A site made mostly of loops poses an awkward chemical problem. It offers a binder exposed backbone, small polar side chains, a few charges and scattered patches of hydrocarbon, and every polar group that gets covered needs a partner to replace the water it loses. Here that site belongs to a head decoration protein from Pseudomonadota, and the binder is a 125-residue nanobody.

The target sequence is: MANTNIATGFKPVGARGGSYSGQINRYYVPASDATALFIGDPVVIAGDGDTTGVASVTRATAGTAGRVTGVVVGFDPDPTIRTNGYRAASTAAYVLVADDPDLICEVQEDAVGGALAAVDIGLNADMIAGSGSTATKLSGFQLDTSTKATTATLQLRILGFVQRADNEVGANAKVLVRFNTPTETGAAGSTGV

The starting nanobody is: QVQLVESGGGSVQAGGSLRLSCAASGTIAGIKTMGWFRQAPGKEREGVAALRTDYGTTYYADSVKGRFTVSLDNAKNTVYLQMNSLKPEDTALYYCAAVDELVRFGFSPDFLDYWGQGTQVTVSA

Backbone model:
């Protein structure tokens, strides 16, 4: 059975892929931010906030040792975005972010550097950005298999393969990851194995 | 602070070849993705080919796969697009673009931060 190549970004999960039960916090995205946000997009603290002191986030940068605060899981109700299910570019919005320091997510690998295999469990890799879908409202992010290595500054740690009947080891498999460059726990990632 | 300058456009008969160049200068060390877009009259800008500067992985639109080759000369900070077996439908203004981020092929032009002025390619029947 071949895995279907459909990027949906990062999906927060519990230990071993169960339901996510960690913290979800509310963040601001200013109208000056020209990058759309979708459910499953990774975000990072932007360093500013709204006039009431709610901290801002922006879409995390793929590669370049970019830090990650968490993953978008939803949006506050707002008349300007109430029907979209995503945050359109250049729209002020509040977003709900899974930002547990020990966040584990499902993400699809892109197979660009070859399909991941069981020997790759424990390696690090960067994420790769892609356009979100206004049809599904979901992120276009994937794990970039061409970046897999032990290098500590790579953004994701590969924990294993998602154990479901519709997912098998091979191209475009969904894998479990942890963010290796989080903003909430220490300055630098760890070397993979 | 990144400047991209294209060259190598021109007119050619169908079946011919052209090589486009895109010279990059300025603060280019952080660039992770470079690529070529094109825009025919009355159409939206579309991605043609891209490469990753750190790994060298290349991507191509289905319409050009097997005919076009993108490559990078690190010593000259220049990206090339070798276009073979050209067709009239390849006629367009070709742009070089770049960004400081790993970006999947098929990306929106909005993902790219740096753009050249474009070079015209005209393919006659």

Residues are numbered sequentially along each chain, with no antibody numbering scheme. All structures and outcomes here are computed from models of the complex, not measured.

At the start, the nanobody's CDR3 loop makes most of the contacts. Its Glu101 forms a salt bridge with target Arg59, its Leu102 and Arg104 hydrogen-bond to the target's backbone, and its Phe111 lies against the target stretch from Ala129 to Ser131. In CDR2, Arg52 pairs with target Asp144 and Tyr59 rests on target Val112, while Lys32 in CDR1 meets target Thr64. Each mutant is built on the running best and compared with it, and every edit is to the nanobody.

With Ser108Asp, predicted affinity turns out about the same. This CDR3 serine only grazes target Ser131, and the aspartate does likewise. The new charge seems to find little to gain or disturb at the edge of the interface, and the starting design remains the running best.

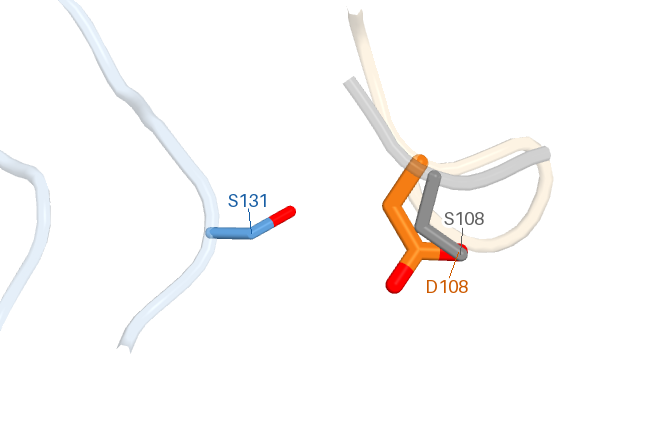
Ser108Asp beside target Ser131, with the old side chain in gray, the new one in orange and target residues in blue. Dashes in these pictures mark polar contacts in a single prediction; the text counts only contacts that most of the models share.

Leu102Phe is predicted to be a strongly affinity-reducing change. Leu102 sits among target Ala62, Gly63, Asp126 and Ile128, while its backbone hydrogen-bonds to the backbones of Ala62 and Ala129. With phenylalanine, the complex has no reliable modelled pose. A residue pinned by its backbone has little freedom to shift, so the larger, rigid ring probably does not fit. Leucine stays.

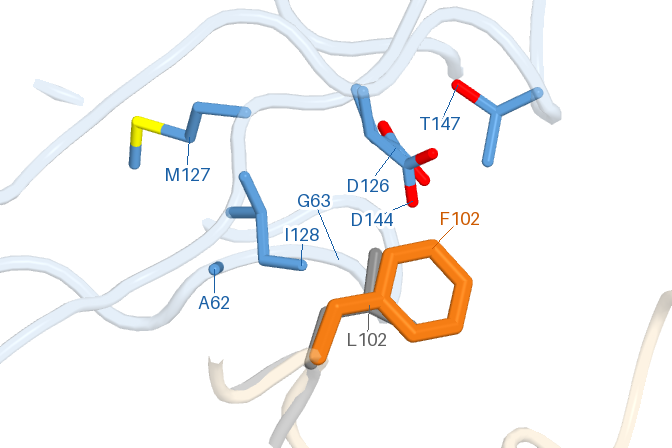
Leu102Phe with target Ala62, Gly63, Asp126, Met127, Ile128, Asp144 and Thr147.

Following Tyr59Phe + Ser108Gly + Phe111Val, the target is expected to be bound far worse than by the running best. No convincing pose emerges, so the new contacts are unknown. The edits remove a hydroxyl from the ring on target Val112, strip the side chain near target Ser131, and shrink the residue covering target Ala129 to Ser131. Their effects cannot be separated, and none is kept.

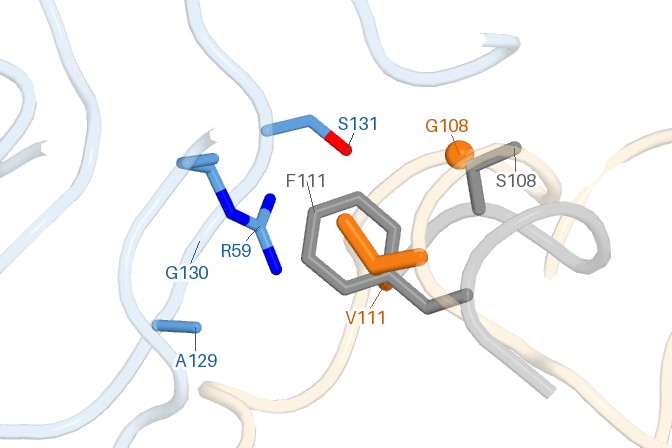
Phe111Val and Ser108Gly with target Arg59, Ala129, Gly130 and Ser131.

After Phe105Gly + Ser108Asp + Asp110Gly, computed affinity comes out higher. Binder positions 105 and 110 make no lasting contact with the target before or after, but Asp108 now hydrogen-bonds to target Ser131. The same aspartate made no difference alone, so the glycines may let CDR3 bend in a way that brings it into reach, or they may help independently. All three edits enter the running best.

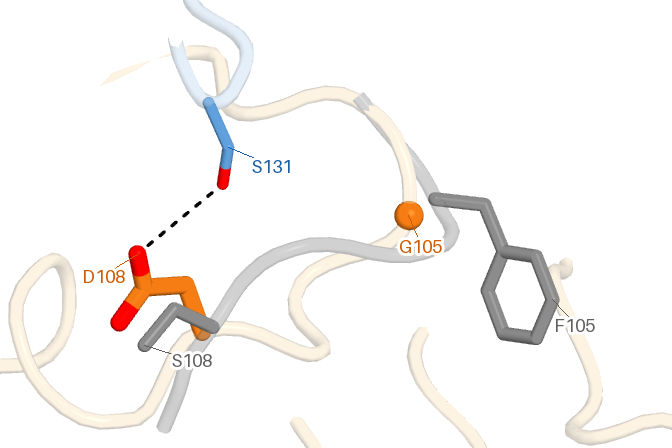
Ser108Asp and Phe105Gly with target Ser131.

Arg52Leu is modelled as a strongly affinity-enhancing change. The arginine had a salt bridge to target Asp144 and a hydrogen bond to target Ser146. Leucine gives these up and leans on target Ile128 instead. Its CDR2 neighbors also engage: Tyr55 settles against target Thr147, and Thr57 hydrogen-bonds to Ser146.

A surface salt bridge can be worth little once the cost of pulling water off both charges is paid. A compact hydrophobic side chain plausibly avoids that cost and lets the loop sit closer. Leu52 is carried forward.

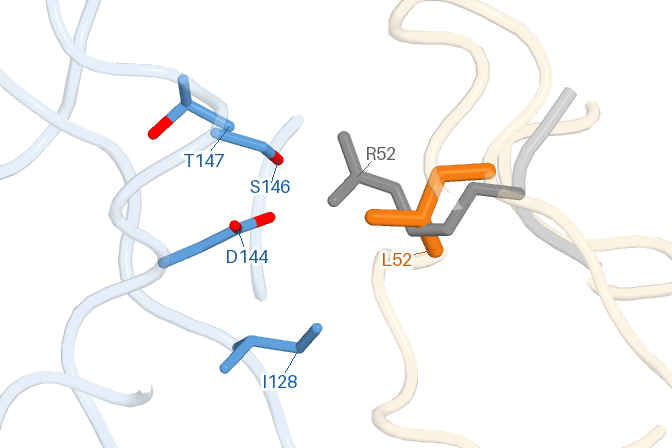
Arg52Leu with target Ile128, Asp144, Ser146 and Thr147.

With Val99Thr + Asp100Lys + Phe111Leu, the target is predicted to be bound about as well as by the running best. Position 99 stays out of steady contact, and position 100 only brushes target Thr61 and Thr64 with either charge. Leu111 touches target Gly130 but no longer Ala129 or Ser131. Elsewhere, binder Thr57 and Asp108 gain close contact with target Ser146 and Ser131, respectively, while Glu101 slips off target Thr61. Small gains and losses may cancel, and the edits are not kept.

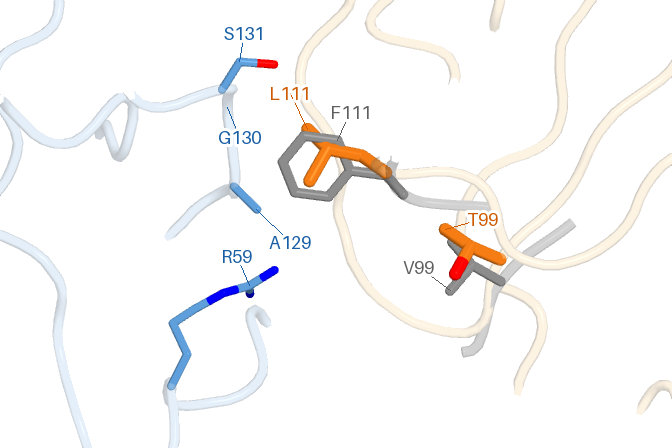
Phe111Leu and Val99Thr with target Arg59, Ala129, Gly130 and Ser131.

Predicted affinity following Phe111Met turns out higher. Methionine covers the same target residues as phenylalanine, Ala129, Gly130 and Ser131, and binder Glu101 loses its contact with target Thr61. These contacts do not explain the gain, though a flexible nonpolar chain may follow this mostly backbone surface more closely than a flat ring. Met111 joins the running best.

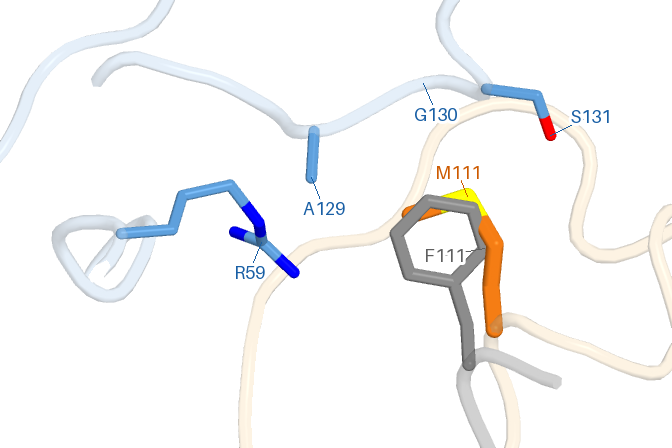
Phe111Met with target Arg59, Ala129, Gly130 and Ser131.

The Lys32Leu + Tyr55His + Glu101Ser variant is computed to reduce affinity sharply. Lys32 had lain against target Thr64, and Tyr55 against target Ser146 and Thr147. Glu101 had both its salt bridge to target Arg59 and a hydrogen bond to the backbone of target Ala62, which a short, neutral serine is unlikely to replace. With all three CDRs altered and no dependable pose, the loss cannot be pinned on one edit. The mutant is dropped.

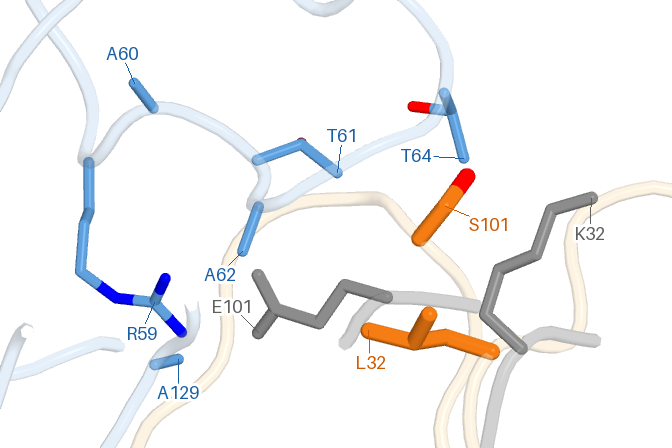
Glu101Ser and Lys32Leu, laid onto the earlier design's pose, with target Arg59, Ala60, Thr61, Ala62, Thr64 and Ala129.

Following Lys32His + Leu52Gln + Leu102Trp, modelled binding is far worse than for the running best, and the pose is again uncertain. Histidine replaces the long chain at target Thr64, and glutamine brings a polar amide to target Ile128. Tryptophan is even bulkier than the phenylalanine tried at position 102, which makes crowding a reasonable suspect, although this mutant does not isolate it. The running best is unchanged.

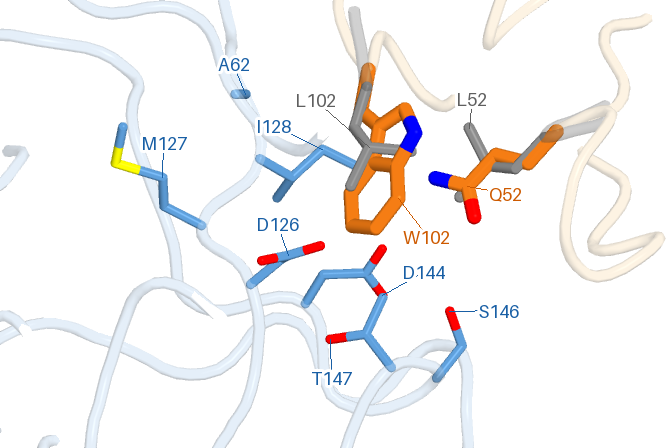
Leu102Trp and Leu52Gln, laid onto the earlier design's pose, with target Ala62, Asp126, Met127, Ile128, Asp144, Ser146 and Thr147.

With Tyr59Arg, expected affinity ends up much lower. The binder's new arginine still lies against target Val112, and binder Thr57 gains close contact with target Ser146, so the contacts alone do not account for the drop. A broad aromatic ring may simply cover the valine better than a mobile, charged chain. Tyrosine stays.

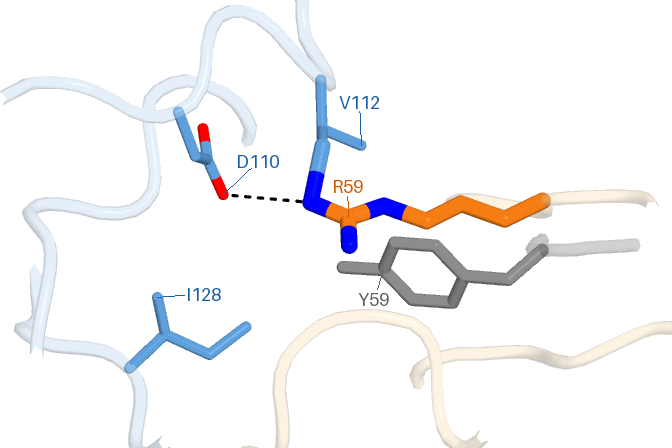
Binder Tyr59Arg with target Asp110, Val112 and Ile128.

Leu52Met is predicted to be an affinity-reducing change. Where leucine sat firmly on target Ile128, methionine only skims target Ile128, Asp144 and Ser146. Both are hydrophobic, so shape probably matters, with the branched leucine putting its bulk where the isoleucine can meet it. Leu52 is retained.

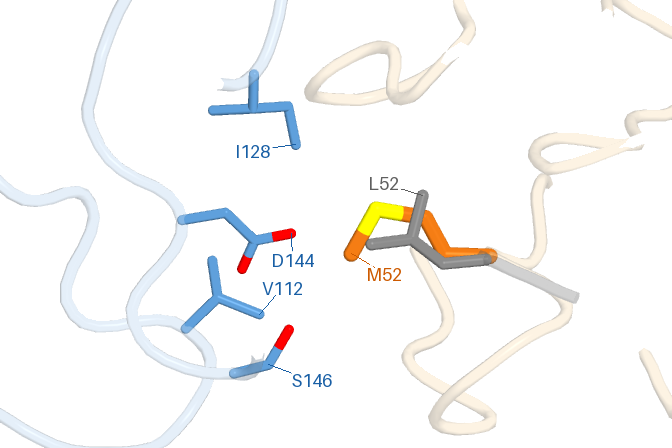
Leu52Met with target Val112, Ile128, Asp144 and Ser146.

After Met111His, the target is expected to be bound far worse than by the running best. Histidine keeps contact with target Gly130 and Ser131 but leaves Ala129, while binder Glu101 regains target Thr61. Leu111 also left Ala129, in a mutant that held level, so polarity is the likelier problem: the histidine ring may shed water without finding a hydrogen-bond partner. Methionine stays.

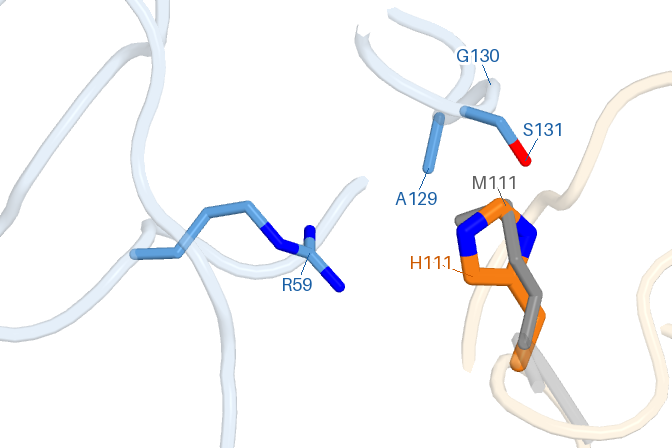
Met111His with target Arg59, Ala129, Gly130 and Ser131.

Computed affinity following Glu101Arg + Val103Leu + Asp108Asn turns out much lower, with no trustworthy pose. The first edit would set a positive charge opposite target Arg59. The second enlarges a residue that only grazed target Ile128 and Ala129, and the third neutralizes the hydrogen-bond partner of target Ser131. Charge repulsion is a plausible cause but is not tested alone. None of the edits is kept.

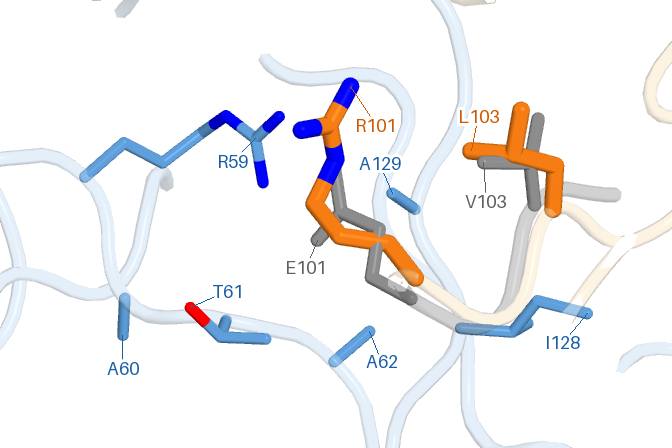
Glu101Arg and Val103Leu, laid onto the earlier design's pose, with target Arg59, Ala60, Thr61, Ala62, Ile128 and Ala129.

The Lys32Asn + Leu52Ile + Glu101Leu variant is modelled as strongly affinity-reducing, and it yields no clear pose. Asparagine shortens the reach toward target Thr64, and isoleucine moves the branch of the side chain facing target Ile128. Leucine at 101 can neither pair with target Arg59 nor hydrogen-bond to the backbone of target Ala62. Any of these could contribute, and the mutant is set aside.

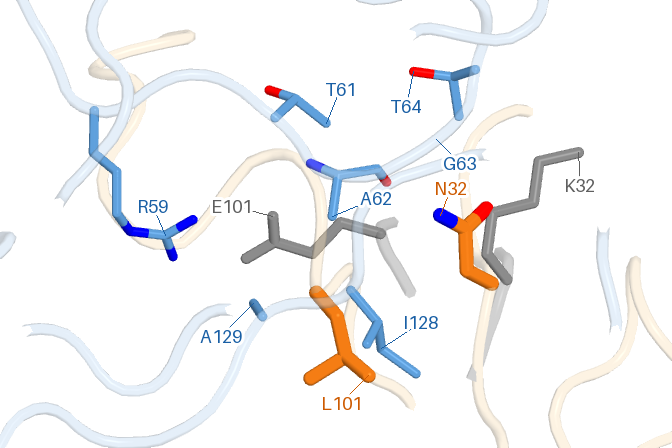
Glu101Leu and Lys32Asn, laid onto the earlier design's pose, with target Arg59, Thr61, Ala62, Gly63, Thr64, Ile128 and Ala129.

Following Tyr59Leu, predicted binding is far worse than for the running best. Leucine hardly reaches target Val112, and a new contact between binder Thr57 and target Ser146 does not make up the difference. Taken with the arginine result, this suggests that neither length nor hydrophobicity alone replaces the tyrosine, which stays.

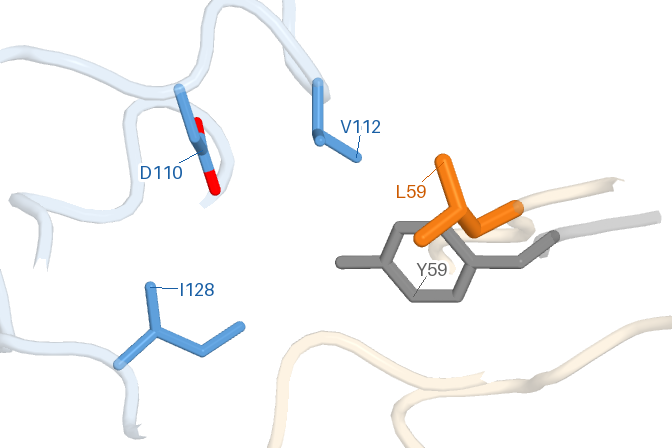
Binder Tyr59Leu with target Asp110, Val112 and Ile128.

The best design overall carries Arg52Leu + Phe105Gly + Ser108Asp + Asp110Gly + Phe111Met. It is predicted to bind far better than the start, with a confidently modelled interface.

Its sequence is: QVQLVESGGGSVQAGGSLRLSCAASGTIAGIKTMGWFRQAPGKEREGVAALLTDYGTTYYADSVKGRFTVSLDNAKNTVYLQMNSLKPEDTALYYCAAVDELVRGGFDPGMLDYWGQGTQVTVSA

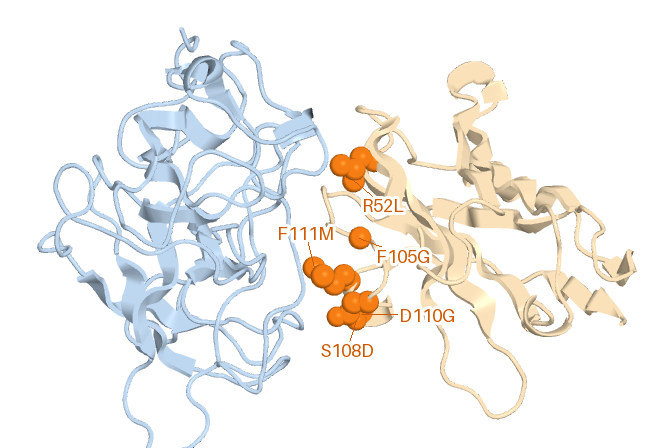
The whole final complex, with the target in pale blue, the binder in pale orange and the side chains that differ from the start as orange spheres.

For this target, the predictions favor a CDR3 that hydrogen-bonds to exposed backbone, flanked by closely fitted nonpolar side chains. Binder Leu102 anchors the loop at target Ala62 and Ala129, and larger aromatics are best avoided there. Binder Arg104, never varied, bonds to target Ala129, Gly140 and Gln142. Glutamate at 101 complements target Arg59, and every mutant replacing it or Lys32 is predicted to bind far worse, though always with other edits present.

Around that core, the predictions favor leucine at 52 against target Ile128, ahead of methionine or a salt-bridging arginine, with binder Tyr55 and Thr57 meeting target Ser146 and Thr147. They favor tyrosine at 59 on target Val112 over arginine or leucine. Position 111 does best with flexible, nonpolar methionine across target Ala129 to Ser131, and poorly with polar histidine. Aspartate at 108 is favored as a partner for target Ser131, but only in the company of glycines at binder positions 105 and 110.